The target is a Penicillium angulare protein annotated as "cell wall beta-glucan synthesis", or possibly one domain of it.

Target sequence: MKGTTIFNILLAAGTTAVAAPTKRAAEFEAVTINSLSATLSDTSGSVQLSFVDPNYEDSTSFSMNWNRPGQPPADTWSDDNNYLLSFPAGVDEIEQLSFVVKRYGASETISVAVNNESEDSVWTCGPLGGVPGTQRCYAAAQTTITPTSS

Starting minibinder: MIINLPPPYKKLKKGYSYSYSIELESDDATKEEIKKAIKESLKEIEEDFKESIKDIDPDADFDPDNPDYNFEPSEILVVINDDNEVELDEFLAD

A model of the two together, with the target as the first chain:
Amino acid sequence: MKGTTIFNILLAAGTTAVAAPTKRAAEFEAVTINSLSATLSDTSGSVQLSFVDPNYEDSTSFSMNWNRPGQPPADTWSDDNNYLLSFPAGVDEIEQLSFVVKRYGASETISVAVNNESEDSVWTCGPLGGVPGTQRCYAAAQTTITPTSS
Amino acid sequence: MIINLPPPYKKLKKGYSYSYSIELESDDATKEEIKKAIKESLKEIEEDFKESIKDIDPDADFDPDNPDYNFEPSEILVVINDDNEVELDEFLAD
């Protein structure tokens, strides 16, 4: 009977450089956007977002409205109180919309940007009938929006 | 047999859409209540669609002989109580 047991002991010592941020996207699973819509008129704005975060097995939503002229609230909690929604660039139009979602206690930030004129866009915009002077945009299909880390 | 109608209709260009808002008294409206509301609103939806499309394409022409801009129910999204989004043609078929 031939048997050889080899013990490999790896001793880690010394200083390692911090990895470049280009690897962060590989560590987070993409967030699935179930719905994303926005409305804008001269007097009001709204954003509705529903999503699944597979990194924490969490499914939740935001619903927010604000008066115009003016900007959305600085921080809005998700319905389950686990996520903060913010608009660092504000919202002056909705054909191009960007926002940040951050889970409380997480180190990563989920950045979302949509543009109805982008080549691969699922974001679509136009008038909202039955509500005068109001534009509506929405994601035309359920999609995986690939968040970016910052 | 598969029935393929020739497209007398122009689809909106990518990134552009039209939606129509309907408010119902109940947050838990049944499919039948939604269908009734849509059917009662069809004339208004068609009229509003034709006016609203001019904001996207000012040269839109709804002459019955113009194949580009005929009314097309499958291109219209109905938003129920700011919550549910359904394609108009889903509720026109039995």
């Amino acid at each position: 009977m031939k048997g050889t047991t080899i013990f490999n002991i790896l001793l880690a010592a010394g200083t390692t450089a911090v990895a470049a941020p280009t690897k962060r996207a590989a560590e987070f699973e993409a967030v699935t956007i179930n719905s994303l819509s926005a409305t804008l008129s001269d007097t009001s704005g709204s954003v509705q977002l529903s999503f699944v975060d597979p990194n924490y097995e969490d499914s939740t939503s935001f619903s927010m409205n604000w008066n115009r002229p003016g900007q959305p609230p600085a921080d809005t909690w998700s319905d389950d109180n686990n996520y903060l929604l913010s608009f660092p660039a504000g919202v002056d139009e909705i054909e191009q919309l960007s926002f940040v979602v951050k889970r409380y206690g997480a180190s990563e930030t989920i950045s979302v940007a949509v543009n109805n004129e982008s080549e691969d866009s699922v974001w679509t915009c136009g008038p909202l009938g039955g509500v005068p002077g109001t534009q509506r945009c929405y994601a035309a299909a359920q999609t995986t929006i690939t968040p970016t880390s910052s | 047999m598969i029935i393929n109608l020739p497209p007398p209709y122009k689809k909106l260009k990518k990134g552009y859409s039209y939606s129509y808002s309907i408010e119902l008294e109940s947050d838990d409206a049944t499919k039948e209540e939604i269908k009734k509301a849509i059917k009662e609103s069809l004339k208004e939806i068609e009229e509003d669609f034709k006016e609203s499309i001019k904001d996207i394409d000012p040269d839109a022409d709804f002459d019955p002989d113009n194949p580009d801009y005929n009314f097309e129910p499958s291109e219209i999204l109905v938003v129920i109580n700011d919550d549910n989004e359904v394609e108009l043609d889903e509720f026109l078929a039995d």

All structures and binding changes described here were predicted by computation, not measured.

## Mutant 1

The binder received Gly15→Ala, Ser19→Glu and Tyr20→His. Gly15 had made backbone hydrogen bonds to target Asn116, Thr124 and Cys125. Ser19 had paired with the target backbone at Pro127 and Gly129 and hydrogen-bonded to Arg136, while Tyr20 lay over Gly129 and Gly130.

Predicted binding was greatly reduced, and the starting design remained the incumbent, the best so far. No reliable complex emerged, perhaps because larger side chains crowded the backbone pairing.

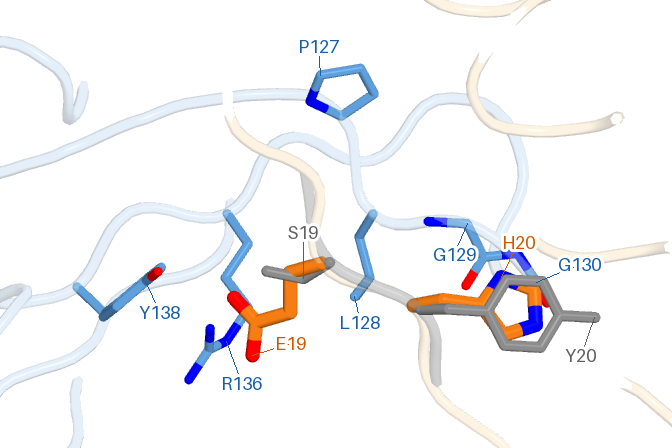
Ser19→Glu and Tyr20→His on the incumbent's pose near target Pro127, Gly129 and Arg136, with old side chains gray, new ones orange and target residues blue. In every panel, a dashed line is a polar contact in that particular model; the text follows the consensus of the predictions, so the two can differ.

## Mutant 2

Ser17→Met, Tyr18→Glu and Val79→Lys came next. Ser17 had hydrogen-bonded to target Thr124 and Cys125 and touched Tyr138. Tyr18 had rested on target Gly129, and Val79 on Arg136.

The calculation strongly disfavored this mutant and could not place it reliably. Losing the serine hydroxyl or bringing lysine beside a positive arginine could have contributed.

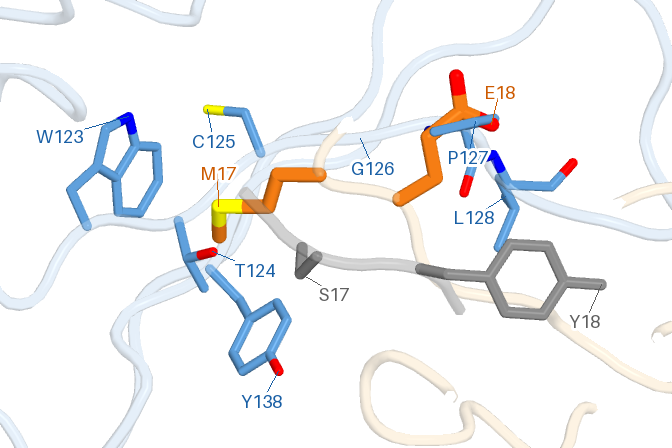
Ser17→Met and Tyr18→Glu on the incumbent's pose, near target Thr124, Cys125 and Tyr138.

## Mutant 3

This mutant combined Lys14→Arg, Tyr16→Phe, Ser17→Leu and Leu77→Phe. Lys14 had hydrogen-bonded to the target's Glu119 backbone, Tyr16 to Glu117 and Ser17 to Thr124. Leu77 had touched target Tyr138.

The set was predicted to be highly deleterious, leaving the binding mode uncertain. Neither Phe16 nor Leu17 can form side-chain hydrogen bonds, a possible cause.

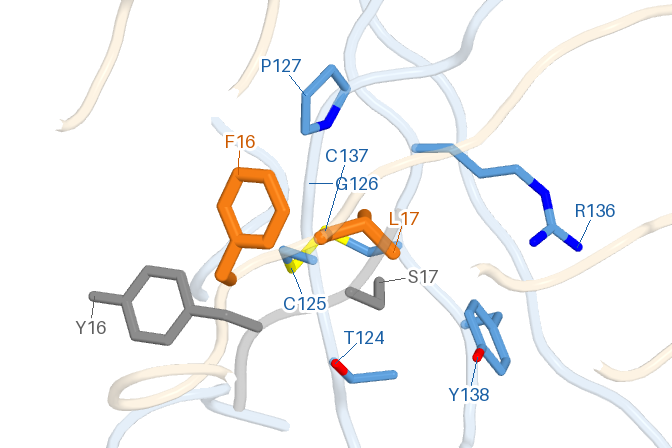
Ser17→Leu and Tyr16→Phe on the incumbent's pose, near target Thr124, Pro127 and Tyr138.

## Mutant 4

Lys14→Glu, Ser17→Ala, Tyr18→Lys and Ser19→Pro altered residues that had contacted target Glu119, Thr124, Gly129 and Arg136, respectively.

Predicted binding fell sharply, with no dependable structure. Proline lacks the amide hydrogen used in strand pairing, and Glu14 may have been repelled by the target's acidic loop.

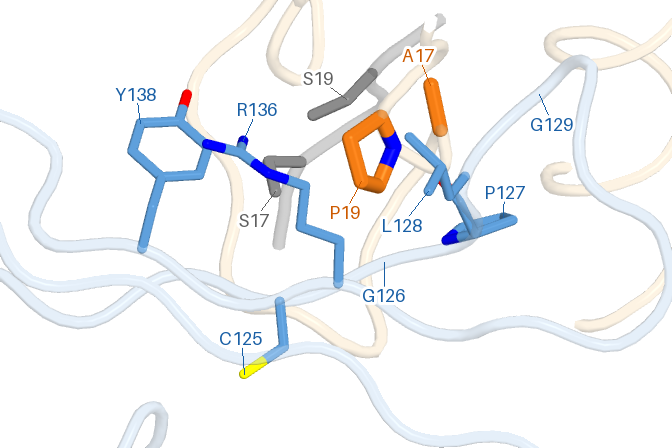
Ser19→Pro and Ser17→Ala on the incumbent's pose, near target Cys125, Pro127 and Arg136.

## Mutant 5

Tyr20→Asn was joined by Asp48→Glu and Ile56→Leu in the binder's helix. Tyr20 had covered target Gly129 and Gly130, which Asp48 only grazed. Ile56 had brushed target Pro127.

This combination was heavily disfavored by the calculation, and its placement was unresolved. Glycines expose flat backbone, which tyrosine's broad ring probably covers better than a smaller polar group.

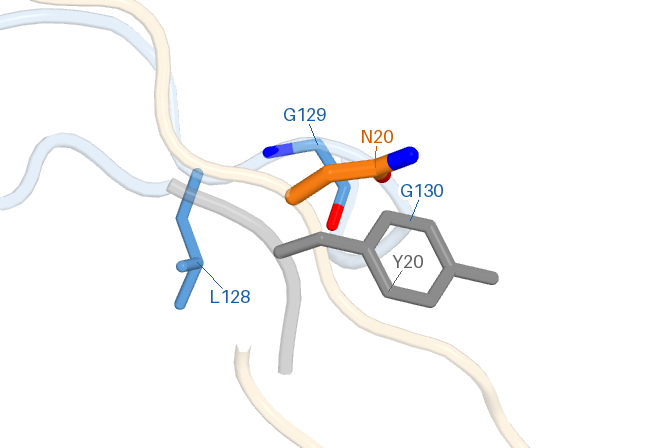
Tyr20→Asn beside target Leu128, Gly129 and Gly130.

## Mutant 6

The substitutions were Lys14→Leu, Gly15→Arg, Ser19→Phe and Glu85→Asp. Lys14 and Gly15 had hydrogen-bonded to target Glu119 and Cys125, respectively. Ser19 had hydrogen-bonded to target Arg136, with which Glu85 formed a salt bridge.

A large loss of binding was predicted, without a trustworthy complex. Bulk at binder positions 15 and 19 may have obstructed backbone pairing, and aspartate has less reach than glutamate.

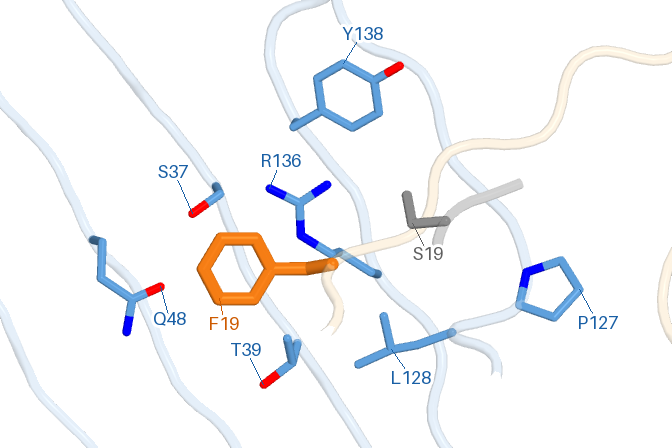
Ser19→Phe on the incumbent's pose, near target Pro127, Arg136 and Tyr138.

## Mutant 7

Tyr16→Trp, Ser19→Phe, Tyr20→Asn and Ser52→Ile were tried together. The old residues had touched target Glu117, Arg136, Gly130 and Pro127, respectively.

The mutant was predicted to be severely deleterious and could not be positioned with confidence. Phe19 and Asn20 had both appeared in disfavored mutants, so this said little about Trp16 or Ile52.

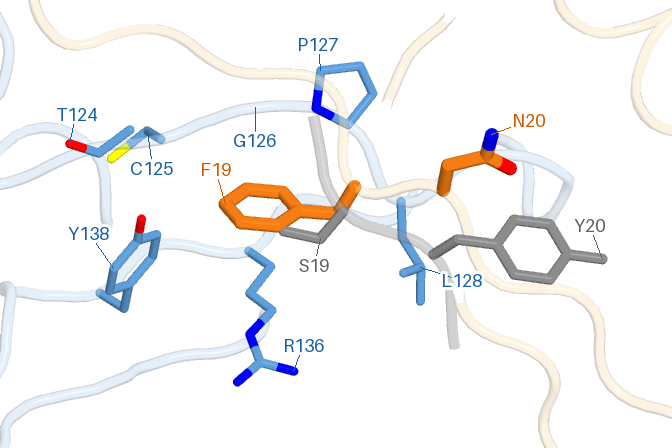
Ser19→Phe and Tyr20→Asn near target Pro127, Leu128 and Arg136.

## Mutant 8

This mutant carried Pro6→Gln, Tyr16→Trp, Ser21→Ala and Asp83→Asn. Pro6 and Asp83 had made no lasting target contact. Tyr16 had hydrogen-bonded to target Glu117 and Thr124, and Ser21 had touched Leu128 while pairing with Gly129.

Predicted binding was improved, and all four substitutions passed into the new incumbent. Gln6 hydrogen-bonded to target Arg136 and lay against Tyr138. Trp16 traded the tyrosine's hydrogen bonds for contact with target Pro127, Ala21 kept the serine's contacts, and Asn83 stayed off the interface. Binder Asn4 and Ser19 also settled against Arg136, although some hydrogen bonds to target Glu119 and Thr124 disappeared.

The new glutamine contacts and the pairing of an aromatic ring with proline are plausible reasons, but neither was tested alone.

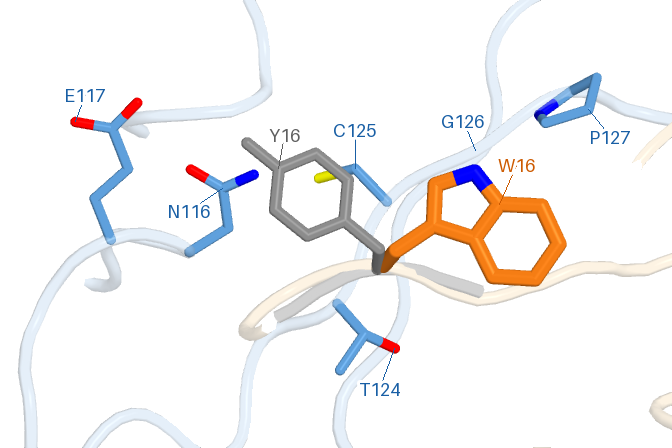
Tyr16→Trp near target Glu117, Thr124 and Pro127.

## Mutant 9

Asn4→Asp, Tyr18→Val, Ser19→Ala and Asn84→Asp were introduced. Asn4 and Ser19 had leaned on target Arg136, and both Tyr18 and Ser19 had contacted Gly129. Asn84 had no steady partner.

The calculation strongly disfavored the result. The binder shifted, and Asp4 formed a salt bridge with target Arg136, but Val18 lost contact, Ala19 no longer paired with Gly129 and Gln6 lost its hydrogen bond. The salt bridge apparently could not compensate. Since even alanine accompanied a loss, Ser19 may matter for its hydroxyl as well as its size.

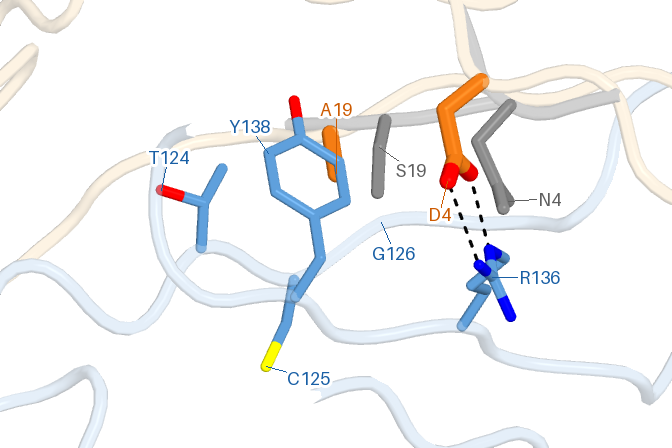
Ser19→Ala and Asn4→Asp near target Arg136 and Tyr138, with the old binder laid onto the new pose.

## Mutant 10

Tyr18→Asn, Ala21→Val and Glu85→Asp replaced residues that had touched target Gly129, Leu128 and Ala141, respectively.

Predicted binding was much reduced, and no convincing complex formed in the calculation. Branched valine may have crowded target Leu128, or the ring at binder position 18 may have been missed.

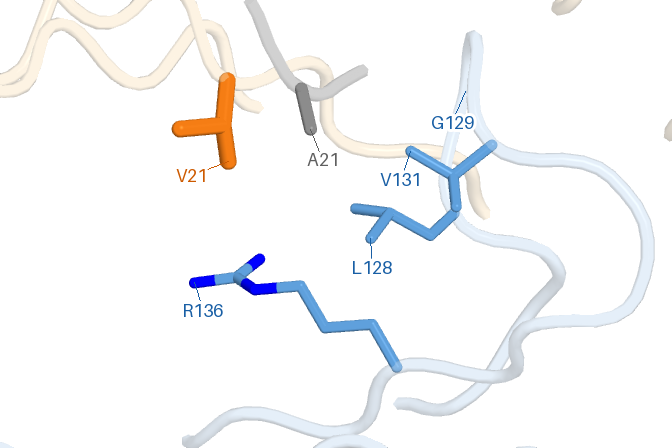
Ala21→Val near target Leu128, Gly129 and Val131.

## Mutant 11

Lys14→Ser, Ser17→Ile and Asp48→Val were combined. Lys14 had skimmed the target's Asn116–Glu119 loop, and Asp48 had grazed Gly129. Ser17 had hydrogen-bonded to target Thr124 and Cys125 and touched Tyr138.

These were predicted to be very deleterious. The binder adopted a different pose, with Val48 against target Pro127, Ser14 brushing Glu117 and Ile17 merely resting on Thr124. Losing the hydrogen bonds at position 17 may have released the original alignment.

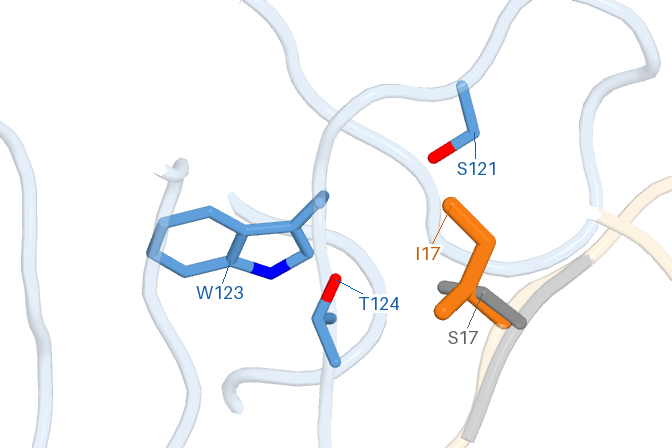
Ser17→Ile near target Trp123 and Thr124, with the old binder laid onto the new pose.

## Mutant 12

Next came Asn4→Asp, Gln6→Tyr, Ser17→Met and Asp82→Glu. Asn4 and Gln6 had contacted target Arg136, Ser17 had hydrogen-bonded to Thr124 and Cys125, and Asp82 had touched Gln48.

Predicted binding was reduced. In a shifted pose, Tyr6 still hydrogen-bonded to target Arg136, but Asp4 hardly reached it, Glu82 lost contact and Trp16 left Pro127. Met17 kept the backbone pairing with target Cys125 and spread across Thr124, Arg136 and Tyr138. That broader packing, with no hydroxyl, seemingly did not offset the losses.

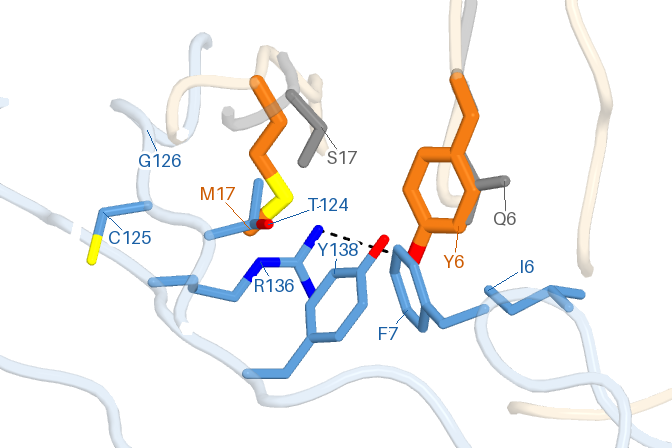
Ser17→Met and Gln6→Tyr near target Thr124, Arg136 and Tyr138, with the old binder laid onto the new pose.

## Mutant 13

This mutant had Gln6→Phe, Tyr18→Glu, Ile76→Val and Asp82→Glu. Gln6 had engaged target Arg136 and Tyr138, Tyr18 had covered Gly129, and Asp82 had met Gln48. Ile76 lay off the interface.

It was strongly disfavored by the calculation. The binder moved, setting Phe6 against target Leu128, Arg136 and Tyr138, and Glu82 against Leu128 and Val131. Glu18 only brushed target Pro127, and Trp16 left it. Positions 6 and 17 lost their hydrogen bonds to target Arg136 and Thr124, which probably outweighed the new packing.

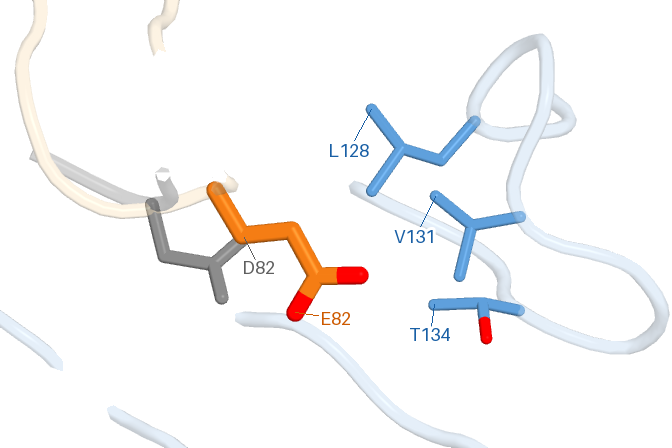
Asp82→Glu near target Leu128 and Val131, with the old binder laid onto the new pose.

## Mutant 14

Gly15→Glu, Trp16→Phe, Ser19→Asp and Glu85→Asp changed residues that had contacted target Cys125, Pro127, Arg136 and Ala141, respectively.

Predicted binding dropped steeply, and the complex was poorly defined. Aspartate might seem a natural partner for target Arg136, but like glutamate earlier, it may have fitted poorly at position 19. Losing Gly15 was another possible cause.

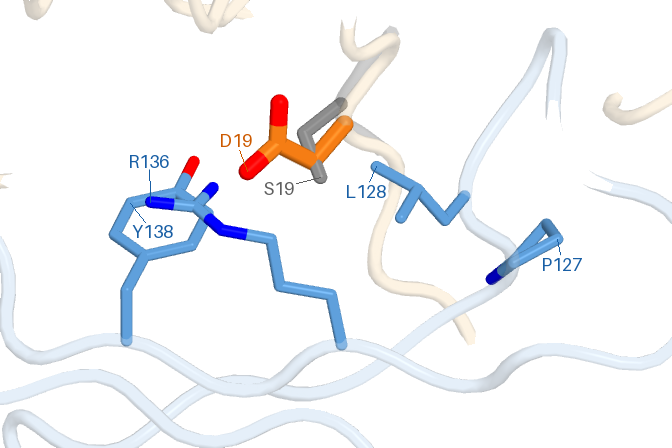
Ser19→Asp on the incumbent's pose, near target Pro127, Arg136 and Tyr138.

## Mutant 15

The binder received Asn4→Ile, Pro8→Ala and Ser52→Ala. Asn4 had rested on target Arg136, Pro8 had no steady partner, and Ser52 had lightly touched Pro127.

The set was predicted to be beneficial, and all three substitutions were carried forward in the new incumbent. Each new residue had the same partners as the old, so the contacts do not explain the gain. Isoleucine may suit the hydrocarbon stem of target Arg136, and alanine generally stabilizes helices.

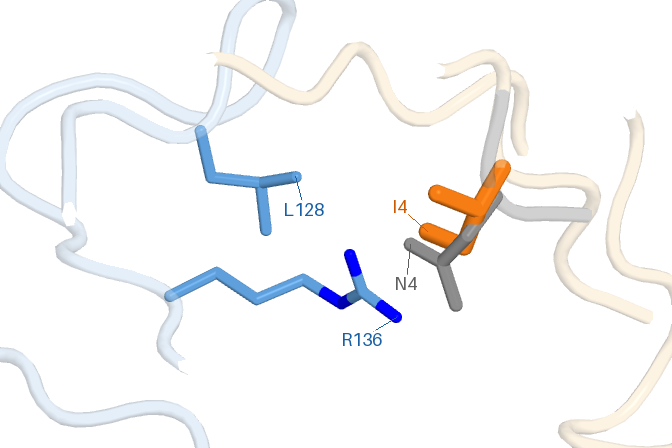
Asn4→Ile beside target Leu128 and Arg136.

## Mutant 16

Trp16→Tyr, Ala60→Val, Glu72→Asp and Asp82→Gly were tested. Trp16 had lain against target Pro127 and Asp82 against Gln48, while the other two made no lasting contact.

The calculation disfavored this mutant. Gly82 made a backbone hydrogen bond to target Ser35, but Tyr16 only grazed Thr124 and Cys125. Binder Lys14 also let go of target Glu117, and Glu85 of Ala141. The smaller ring's failure to cover Pro127 may have contributed.

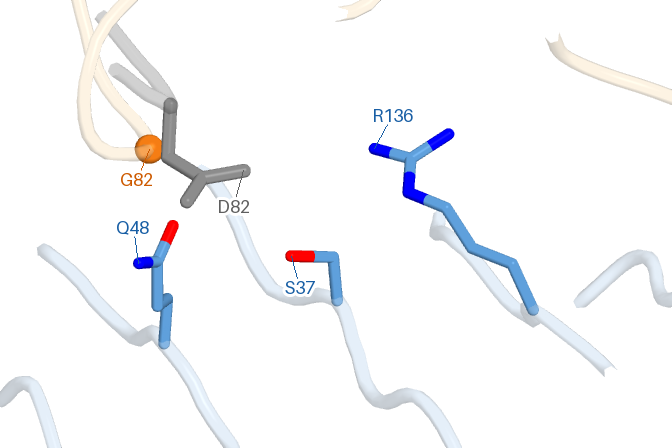
Asp82→Gly near target Ser37, Gln48 and Arg136.

## Mutant 17

Ala21→Arg, Ala52→Val and Asp82→Glu were made together. Ala21 had touched target Leu128 and paired with Gly129, Ala52 had grazed Pro127, and Asp82 had contacted Gln48.

Predicted binding was greatly reduced, with no reliable placement. As with the earlier Val21 and Ile52, larger side chains may have lacked room.

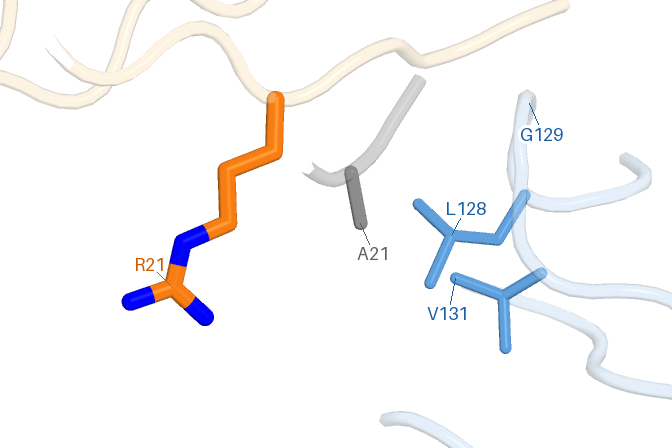
Ala21→Arg near target Leu128, Gly129 and Val131.

## What the predictions favor

The best design was mutant 15, with far better predicted binding than the start and a confidently modelled interface. It carried Asn4→Ile, Pro6→Gln, Pro8→Ala, Tyr16→Trp, Ser21→Ala, Ser52→Ala and Asp83→Asn.

Final sequence: MIIILQPAYKKLKKGWSYSYAIELESDDATKEEIKKAIKESLKEIEEDFKEAIKDIDPDADFDPDNPDYNFEPSEILVVINDNNEVELDEFLAD

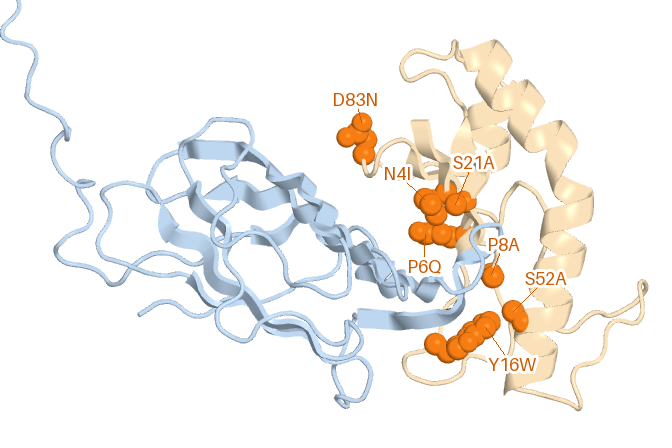
The final complex, with the target pale blue, the binder pale orange and side chains that differ from the start as orange spheres.

Because substitutions always came in groups, preferences at single positions are inferences. The predictions favor a binder whose residues 15–21 run along the target's Thr124–Gly129 strand, held by backbone hydrogen bonds. This segment appears to need glycine at 15, small hydroxyl-bearing serines at 17 and 19 for target Thr124 and Arg136, and alanine at 21 beside Leu128. Broad rings supply the cover, with Trp16 on target Pro127 and Tyr20 over Gly129 and Gly130. Tyr18 is also worth keeping, as every mutant replacing it was strongly disfavored.

Around this core, the predictions favor nonpolar Ile4 and hydrogen-bonding Gln6 against target Arg136, positive Lys14 by Glu117 and Glu119, small Ala52 near Pro127, and unchanged Asp82 and Glu85. They argue against bulk at binder positions 15, 21 and 52, against replacing either serine, and against adding acidic residues simply because target Arg136 is near.